# Mutations in a minibinder against a Flavobacteriaceae copper chaperone

The target is a copper chaperone from Flavobacteriaceae.

Target sequence: MKTLKIQIPNMQSSHCQMRVNSALSTISGVTNITTQSGEASIKVPNNTTSVAVIAVIEKAGYYVTNVGVNFPGMLFSADSNIQHVYS

Starting minibinder sequence: QSFSRRRVRIMLTELIAEAAARAVERNPGKEREVKRLAFKYLRQLQQGRSPDEFRSIFSQFQRELGRRFNQ

In silico complex, binder last:
Amino acid sequence: MKTLKIQIPNMQSSHCQMRVNSALSTISGVTNITTQSGEASIKVPNNTTSVAVIAVIEKAGYYVTNVGVNFPGMLFSADSNIQHVYS
Amino acid sequence: QSFSRRRVRIMLTELIAEAAARAVERNPGKEREVKRLAFKYLRQLQQGRSPDEFRSIFSQFQRELGRRFNQ
Repeated sequence: MKTLKIQIPNMQSSHCQMRVNSALSTISGVTNITTQSGEASIKVPNNTTSVAVIAVIEKAGYYVTNVGVNFPGMLFSADSNIQHVYS
Repeated sequence: QSFSRRRVRIMLTELIAEAAARAVERNPGKEREVKRLAFKYLRQLQQGRSPDEFRSIFSQFQRELGRRFNQ
């Protein structure tokens, strides 16, 4: 499983967050869906691409500006440099 | 048409991060060196202007990763 942090500027209200949550729930193997104004976080199987996730969100009417990714087995948490390229 | 400039950048960002993770798995004593190489190219992706530039940056990353860490 990998973690995606997804920036979605037009997902602000609780209603928008519920719609995006529902769309993300259709992704095979997705877990740990959380949302806040402008950002969603999910865990997906390693073979699920960010592009496929973006397509799901955009089909629901929301716009993705950036996705950050964290793969298991790589300790980028001690080096936050990978987090800075979430664009 | 199916991919915008943004989608290509995000896709290649993910591919760099994945390749770096695999290189660290194969070279556990070289995590810092692999991360530094990956960060160099991820920063270049943020500064790029077109999908062709992003693909060129990715190709350079793959060649350097392979040469330095036998990938």

All structures and effects are computed rather than measured, each effect reflecting how a prediction model rates the interface.

## Trial 1: R6E/A20V/F39L

With R6E/A20V/F39L, the binder is less likely to bind, by the model, than the starting design, which remains the incumbent (the best design so far). The mutations reverse a charge and enlarge an alanine in helix 1, and remove an aromatic ring from helix 2. Neither design is placed reliably on the target, so contacts cannot explain the decline.

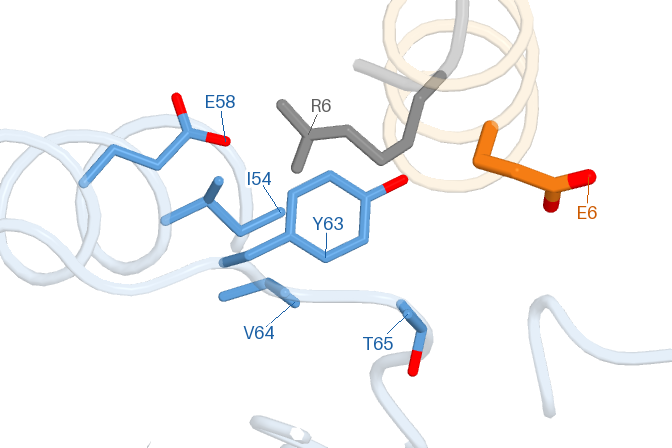
R6E near target I54, E58 and Y63, with the old side chain in gray, the new one in orange and target residues in blue. Dashes in these pictures mark polar contacts in a single prediction; the discussion ignores those that don't recur across predictions.

## Trial 2: E31D

E31D leaves the predicted likelihood of binding about the same, and the incumbent stays. This helix 2 side chain shortens by a methylene group and keeps its negative charge. The binding mode is uncertain with either residue.

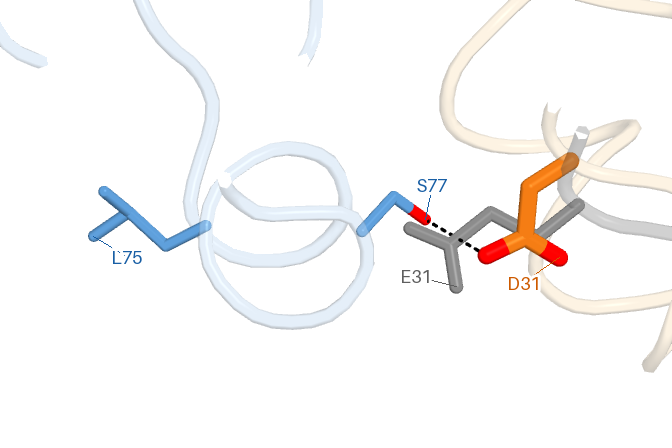
E31D beside target L75 and S77.

## Trial 3: A17G/F39M/Q46R

The A17G/F39M/Q46R variant is expected to be a weaker binder and is dropped. Helix 1 loses a methyl group, while helix 2 trades a ring for a flexible thioether and gains a positive charge. No dependable complex is available to show which change matters.

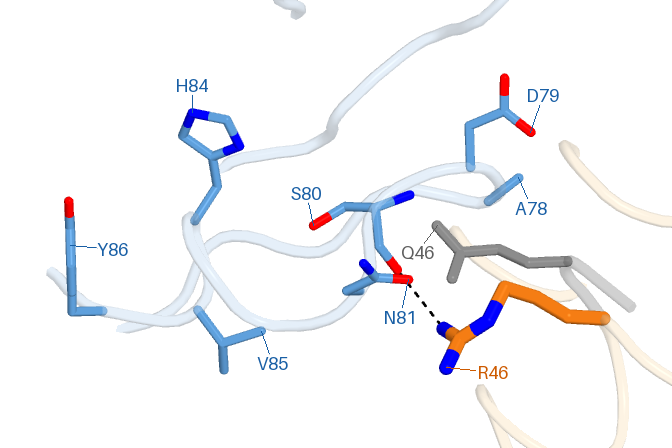
Q46R with target residues including A78, D79, S80 and N81.

## Trial 4: E14I

By the model, E14I makes binding less likely, so the starting design stands. A branched hydrocarbon replaces a carboxylate in helix 1. The result suggests that the glutamate is useful, although neither structure is certain enough to identify its partners.

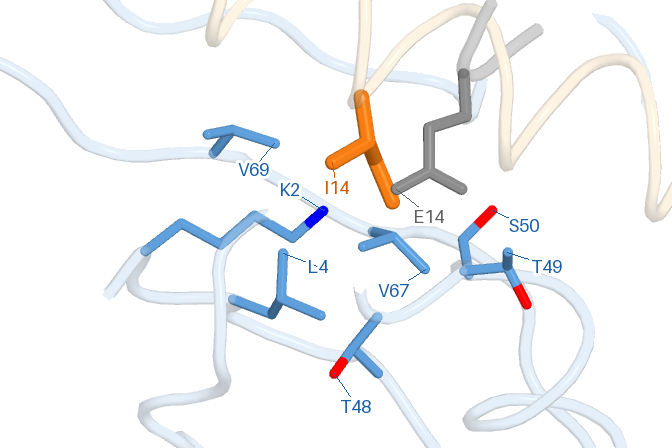
E14I among target K2, T49, S50 and V69.

## Trial 5: Q1E

Q1E makes the design more likely to bind, by the model, and this variant becomes the incumbent. The binder now takes a well-defined position on the target, yet E1, in its N-terminal loop, makes no consistent contact there. The benefit may be indirect: a negative charge near the start of an arginine-rich helix could stabilize that helix.

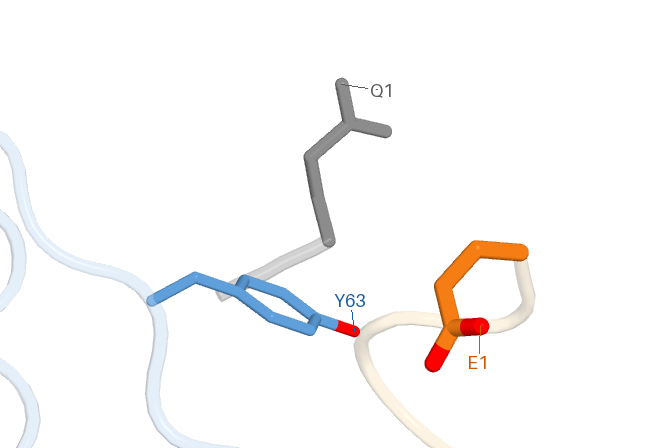
Q1E near target Y63, with the old binder superimposed on the new pose.

## Trial 6: A17G/Q46K

Adding A17G/Q46K is expected to give a weaker binder, and the pair is not kept. In the incumbent, A17 in helix 1 rests against target F71 and F76, and Q46 in helix 2 hydrogen bonds to the backbone of target D79. The variant has no reliable placement. Loss of either the methyl group or the amide could be responsible.

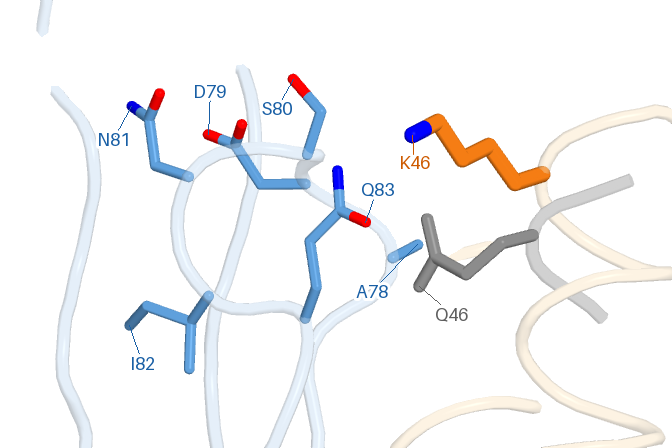
Q46K alongside target residues A78 through Q83.

## Trial 7: R6I/I10R/F39Y

R6I/I10R/F39Y is far less likely to bind, by the model, and is discarded. In helix 1 of the incumbent, R6 forms a salt bridge with target E58, lies against target Y63 and hydrogen bonds to the backbone of target V64, while I10 meets target I54 and V67. F39 in helix 2 contacts target F76 and V85.

The variant loses its defined binding mode. Removing a paired charge and putting arginine on a nonpolar patch are both plausible causes, but neither can be separated from the hydroxyl added at position 39.

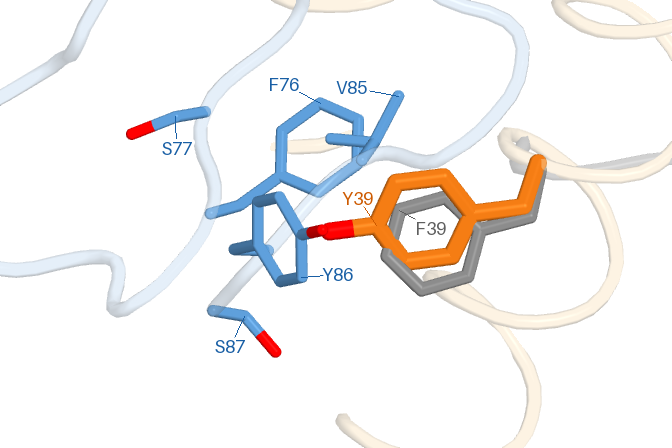
F39Y near target F76, S77 and V85, with the variant superimposed on the earlier design's pose.

## Trial 8: M11A/A21Y/F39M

M11A/A21Y/F39M is expected to be a far stronger binder, and all three mutations join Q1E in the incumbent. In helix 1, Y21 keeps the alanine's contacts with target F71 and M74 and also reaches target P72, while A11, like the methionine before it, only grazes target V51. In helix 2, M39 lies against target I82, whereas phenylalanine met target F76 and V85. Binder R6 gains contact with target T65.

An aromatic ring suits a loop presenting phenylalanine, proline and methionine, but the gain can only be assigned to the set.

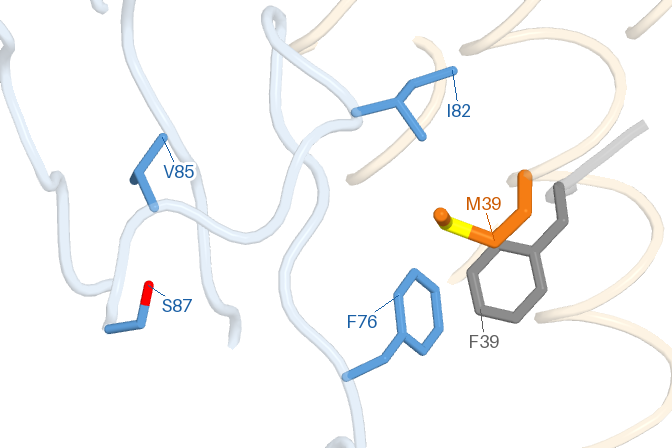
F39M with target F76, I82, V85 and S87.

## Trial 9: I16L

With I16L, the design is about as likely to bind as before, by the model, so I16 is retained. Neither isomer makes a lasting target contact from this helix 1 position. Elsewhere, binder R9 exchanges a hydrogen bond to target N66 for one to the backbone of target S80, and binder Q46 loses its bond to that backbone, with little apparent net effect.

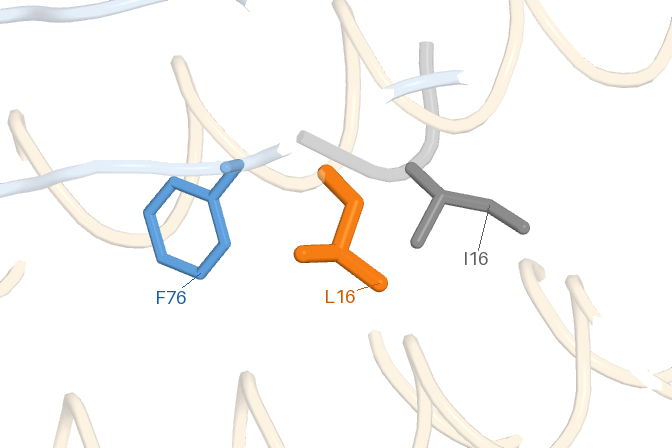
I16L and target F76.

## Trial 10: R7H/E14L/Q46S

A much weaker binder is expected from R7H/E14L/Q46S, and the incumbent is unchanged. Binder E14 forms a salt bridge with target K2, hydrogen bonds to the side chain and backbone of target S50, and lies against target T49 and V69. Leucine cannot make those polar interactions and only skims the site.

Binder H7 still touches target E58 but lacks the arginine's salt bridge, and the short S46 gives up the glutamine's contacts with target S80 and N81. The binder shifts, bringing its K35 against target L75. The lost polar contacts probably matter, and trial 4 independently points to E14.

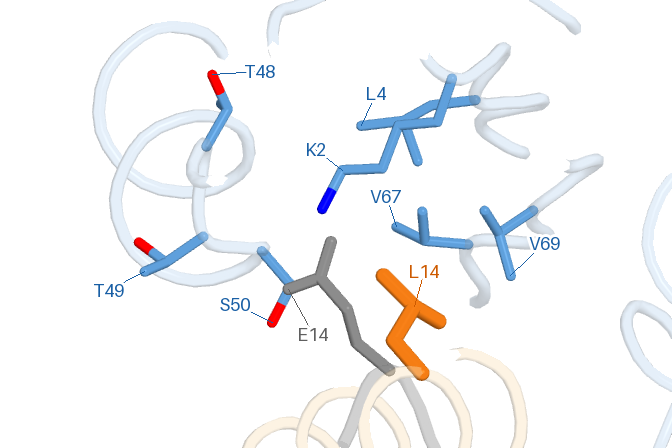
E14L among target K2, L4, S50, V67 and V69.

## Trial 11: R9T/A11Q/Y21W

The model finds R9T/A11Q/Y21W much less likely to bind, and none of these helix 1 mutations is kept. R9 hydrogen bonds to target N66, S80 and the backbone of T65, whereas the shorter threonine holds no stable contact. Binder Q46 also loses its bond to the backbone of target S80.

Q11 remains at the margin of target V51, and W21 preserves the tyrosine's packing while adding a hydrogen bond to the backbone of target P72. R9T is therefore the likeliest cause, though it is not tested alone.

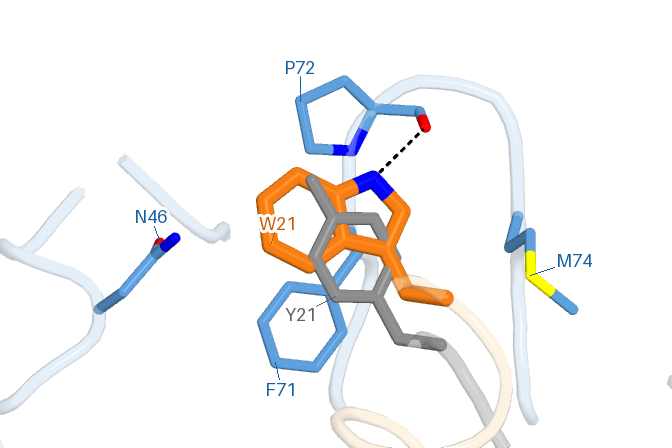
Y21W beside target N46, F71, P72 and M74.

## Trial 12: F3R/A17G

F3R/A17G is expected to be a stronger binder and becomes the incumbent. Early in helix 1, F3 only brushes target E58, whereas R3 forms a salt bridge with it. G17 exchanges the alanine's packing against target V69 and F71 for light contact with target F71, M74 and A78. Binder R9 and T13 gain hydrogen bonds to target S80, while binder Q46 loses its own.

The new charge pair is a plausible source of the gain. Glycine may allow a closer fit, but it also appears in the unfavorable trials 3 and 6 and may merely be tolerated.

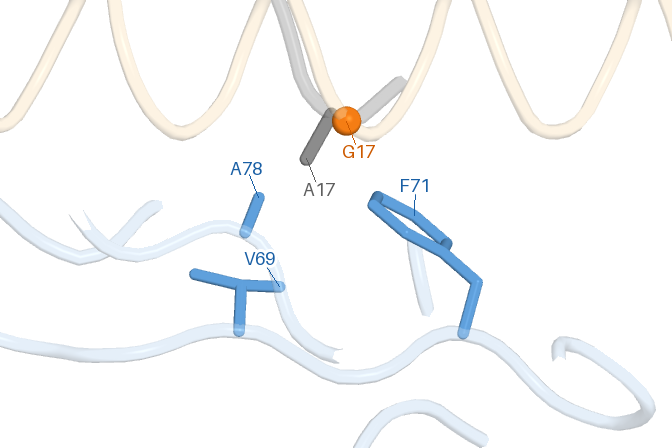
A17G near target V69, F71 and A78.

## Trial 13: L42N/Q46K/G48A

L42N/Q46K/G48A makes binding far less likely, by the model, and is rejected. In helix 2 of the incumbent, L42 sits against target A78, and Q46 contacts target S80 and N81, hydrogen bonding to the latter's backbone. G48, in the following loop, has no regular target partner. The variant cannot be placed with confidence, which could reflect lost packing, the lost amide or a less flexible loop.

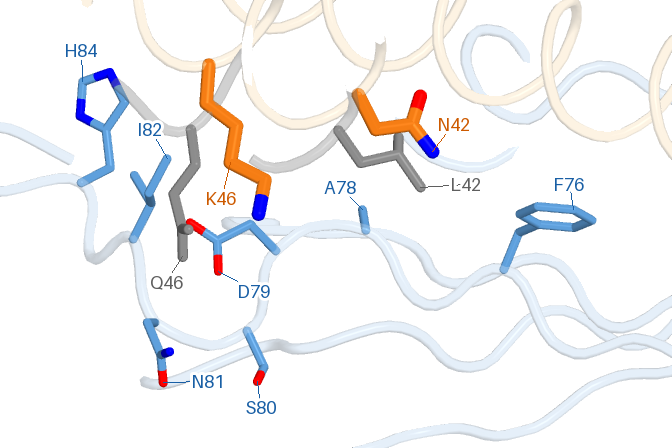
Q46K and L42N with target residues including A78, D79, S80 and N81.

## Trial 14: E31A/L42H

The E31A/L42H variant is expected to be a much weaker binder, so the incumbent holds. E31 in helix 2 touches target L75 and hydrogen bonds to its backbone, and alanine does neither. H42 replaces the leucine's packing against target A78 with a hydrogen bond to the backbone of target D79, and binder Q46 gains one to the backbone of target A78.

Meanwhile, binder R9 loses contacts with target S80, and binder T13 its packing against target D79. The new hydrogen bonds apparently do not compensate.

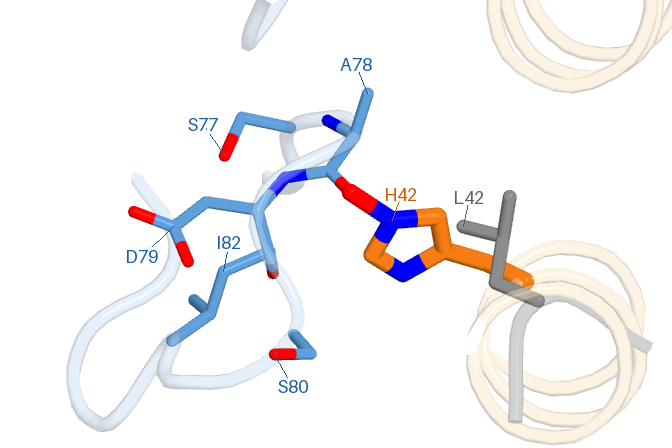
L42H alongside target S77, A78, D79, S80 and I82.

## Trial 15: T13V/L42N/G48A

By the model, T13V/L42N/G48A is far less likely to bind, and it is set aside. T13 in helix 1 lies along target A78, D79 and S80 and hydrogen bonds to the serine. Valine is similar in size but lacks the hydroxyl, and it keeps none of these contacts. Binder N42 only grazes target N81, and A48 stays off the interface.

The binder moves, with R9 losing contacts to target S80 and Y21 to target P72. The changes at positions 13 and 42 may both loosen the hold on the same target loop.

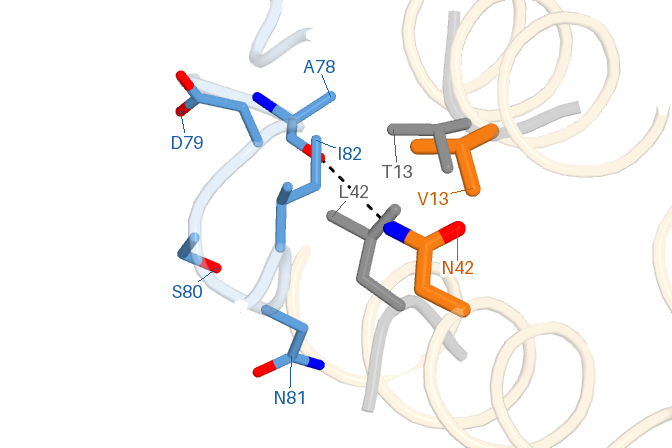
T13V and L42N beside target residues A78 through I82.

## Trial 16: E18N/Q46K

E18N/Q46K is expected to yield a far weaker binder and is not carried forward. E18 in helix 1 leans on target F71, which the shorter asparagine may reach less well. Lysine removes the amide with which binder Q46 bonds to the backbone of target N81. The variant's placement is uncertain, as in the other trials containing Q46K, although that mutation never appears alone.

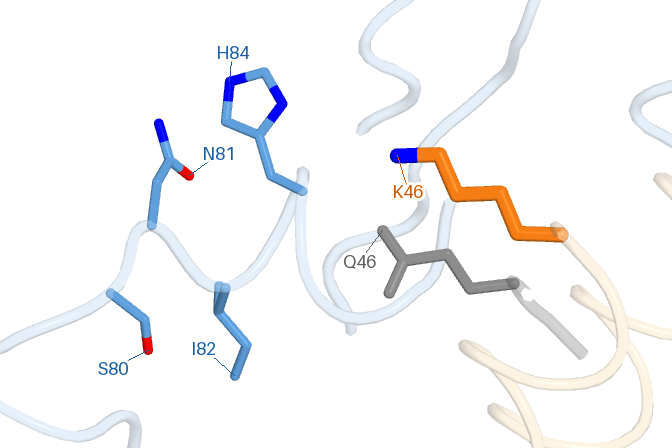
Q46K near target S80, N81, I82 and H84.

## Trial 17: G17A/Y21A/E31A

With G17A/Y21A/E31A, binding is much less likely, by the model, and the incumbent remains. Binder A21 still meets target F71 and M74 but no longer reaches P72, A31 loses the glutamate's hold on target L75, and A17 touches target V69 and F71 only lightly. The binder shifts, costing R9 its contacts with target S80 and T13 its packing against target A78. Truncating Y21 and E31 plausibly removes anchors on the target loop, but the individual effects are unresolved.

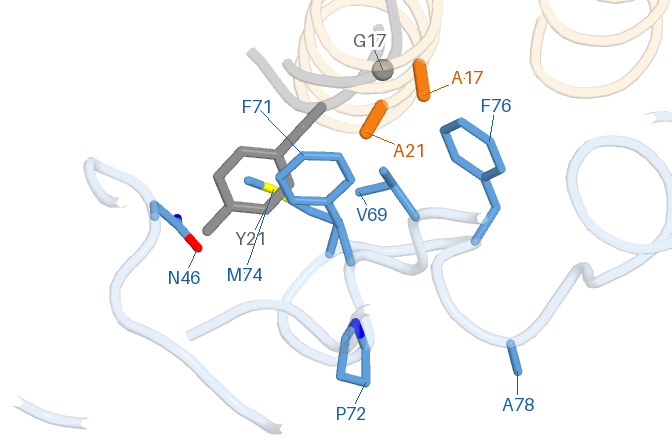
Y21A and G17A with target residues including V69, F71, P72 and M74.

## Trial 18: L42N

L42N alone is expected to make a far weaker binder, and leucine is retained. Asparagine loses the packing against target A78 and finds no steady partner. Binder T13 also loses contact with that alanine, and binder R9 with target S80, although binder V24 now meets target M74.

A nonpolar side chain here in helix 2 thus appears to help seat the target loop against helix 1. This mutation could account for much of the decline in trials 13 and 15.

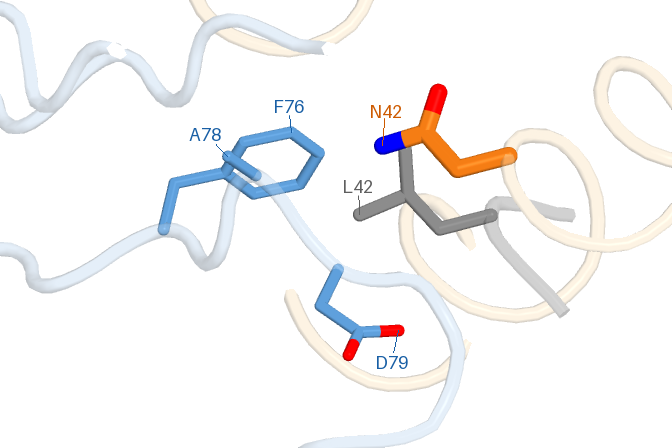
L42N beside target F76, A78 and D79.

## Q1E/F3R/M11A/A17G/A21Y/F39M

The best design overall is the incumbent from trial 12, which carries Q1E/F3R/M11A/A17G/A21Y/F39M. By the model, it is far more likely to bind than the starting design, and its interface is predicted with confidence.

Final sequence: ESRSRRRVRIALTELIGEAAYRAVERNPGKEREVKRLAMKYLRQLQQGRSPDEFRSIFSQFQRELGRRFNQ

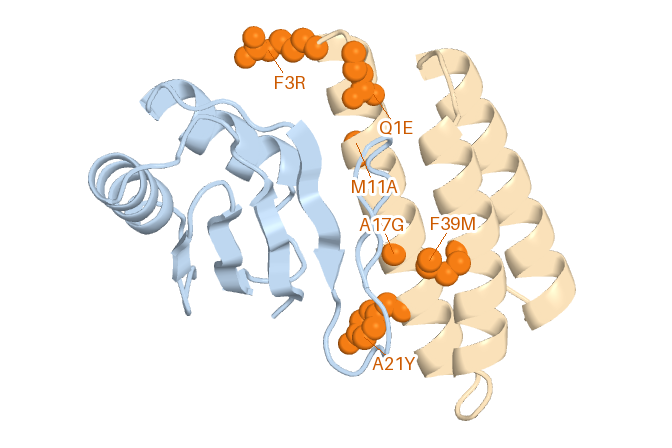
The whole final complex, with the target in pale blue, the binder in pale orange and side chains that differ from the start as orange spheres.

## What the predictions favor against this target

Along binder helix 1, the predictions favor polar side chains matched to specific partners. R3 pairs with target E58, R6 bonds to the backbone of target V64, and R9 reaches target T65, N66 and S80. T13 offers a hydroxyl to target S80, and E14 a carboxylate to target K2 and S50. Between them, the nonpolar I10 covers target I54 and V67. Small residues are accommodated at binder positions 11 and 17, and glutamate is favored over glutamine at position 1 despite having no steady contact.

Against the target loop from F71 to N81, the favored design combines packing with backbone hydrogen bonds. An aromatic residue at binder position 21 spans target F71, P72 and M74, with binder E18 also against F71. Binder K35 and A38 cover target F76, and leucine at position 42 meets target A78. Binder E31 and Q46 bond to the backbones of target L75 and N81, respectively.

The clearest changes to avoid, each tested alone, are making binder position 42 polar, as in L42N, and position 14 nonpolar, as in E14I. The predictions also disfavor combinations that remove the binder's arginines at 6, 7 or 9, put a charge at 10, remove the hydroxyl at 13, cut 21 or 31 back to alanine, or replace E18 or Q46, though the contribution of each position remains an inference. An added hydrogen bond is not enough in itself, since the variants containing W21 and H42 each gain one and are still expected to be much weaker binders.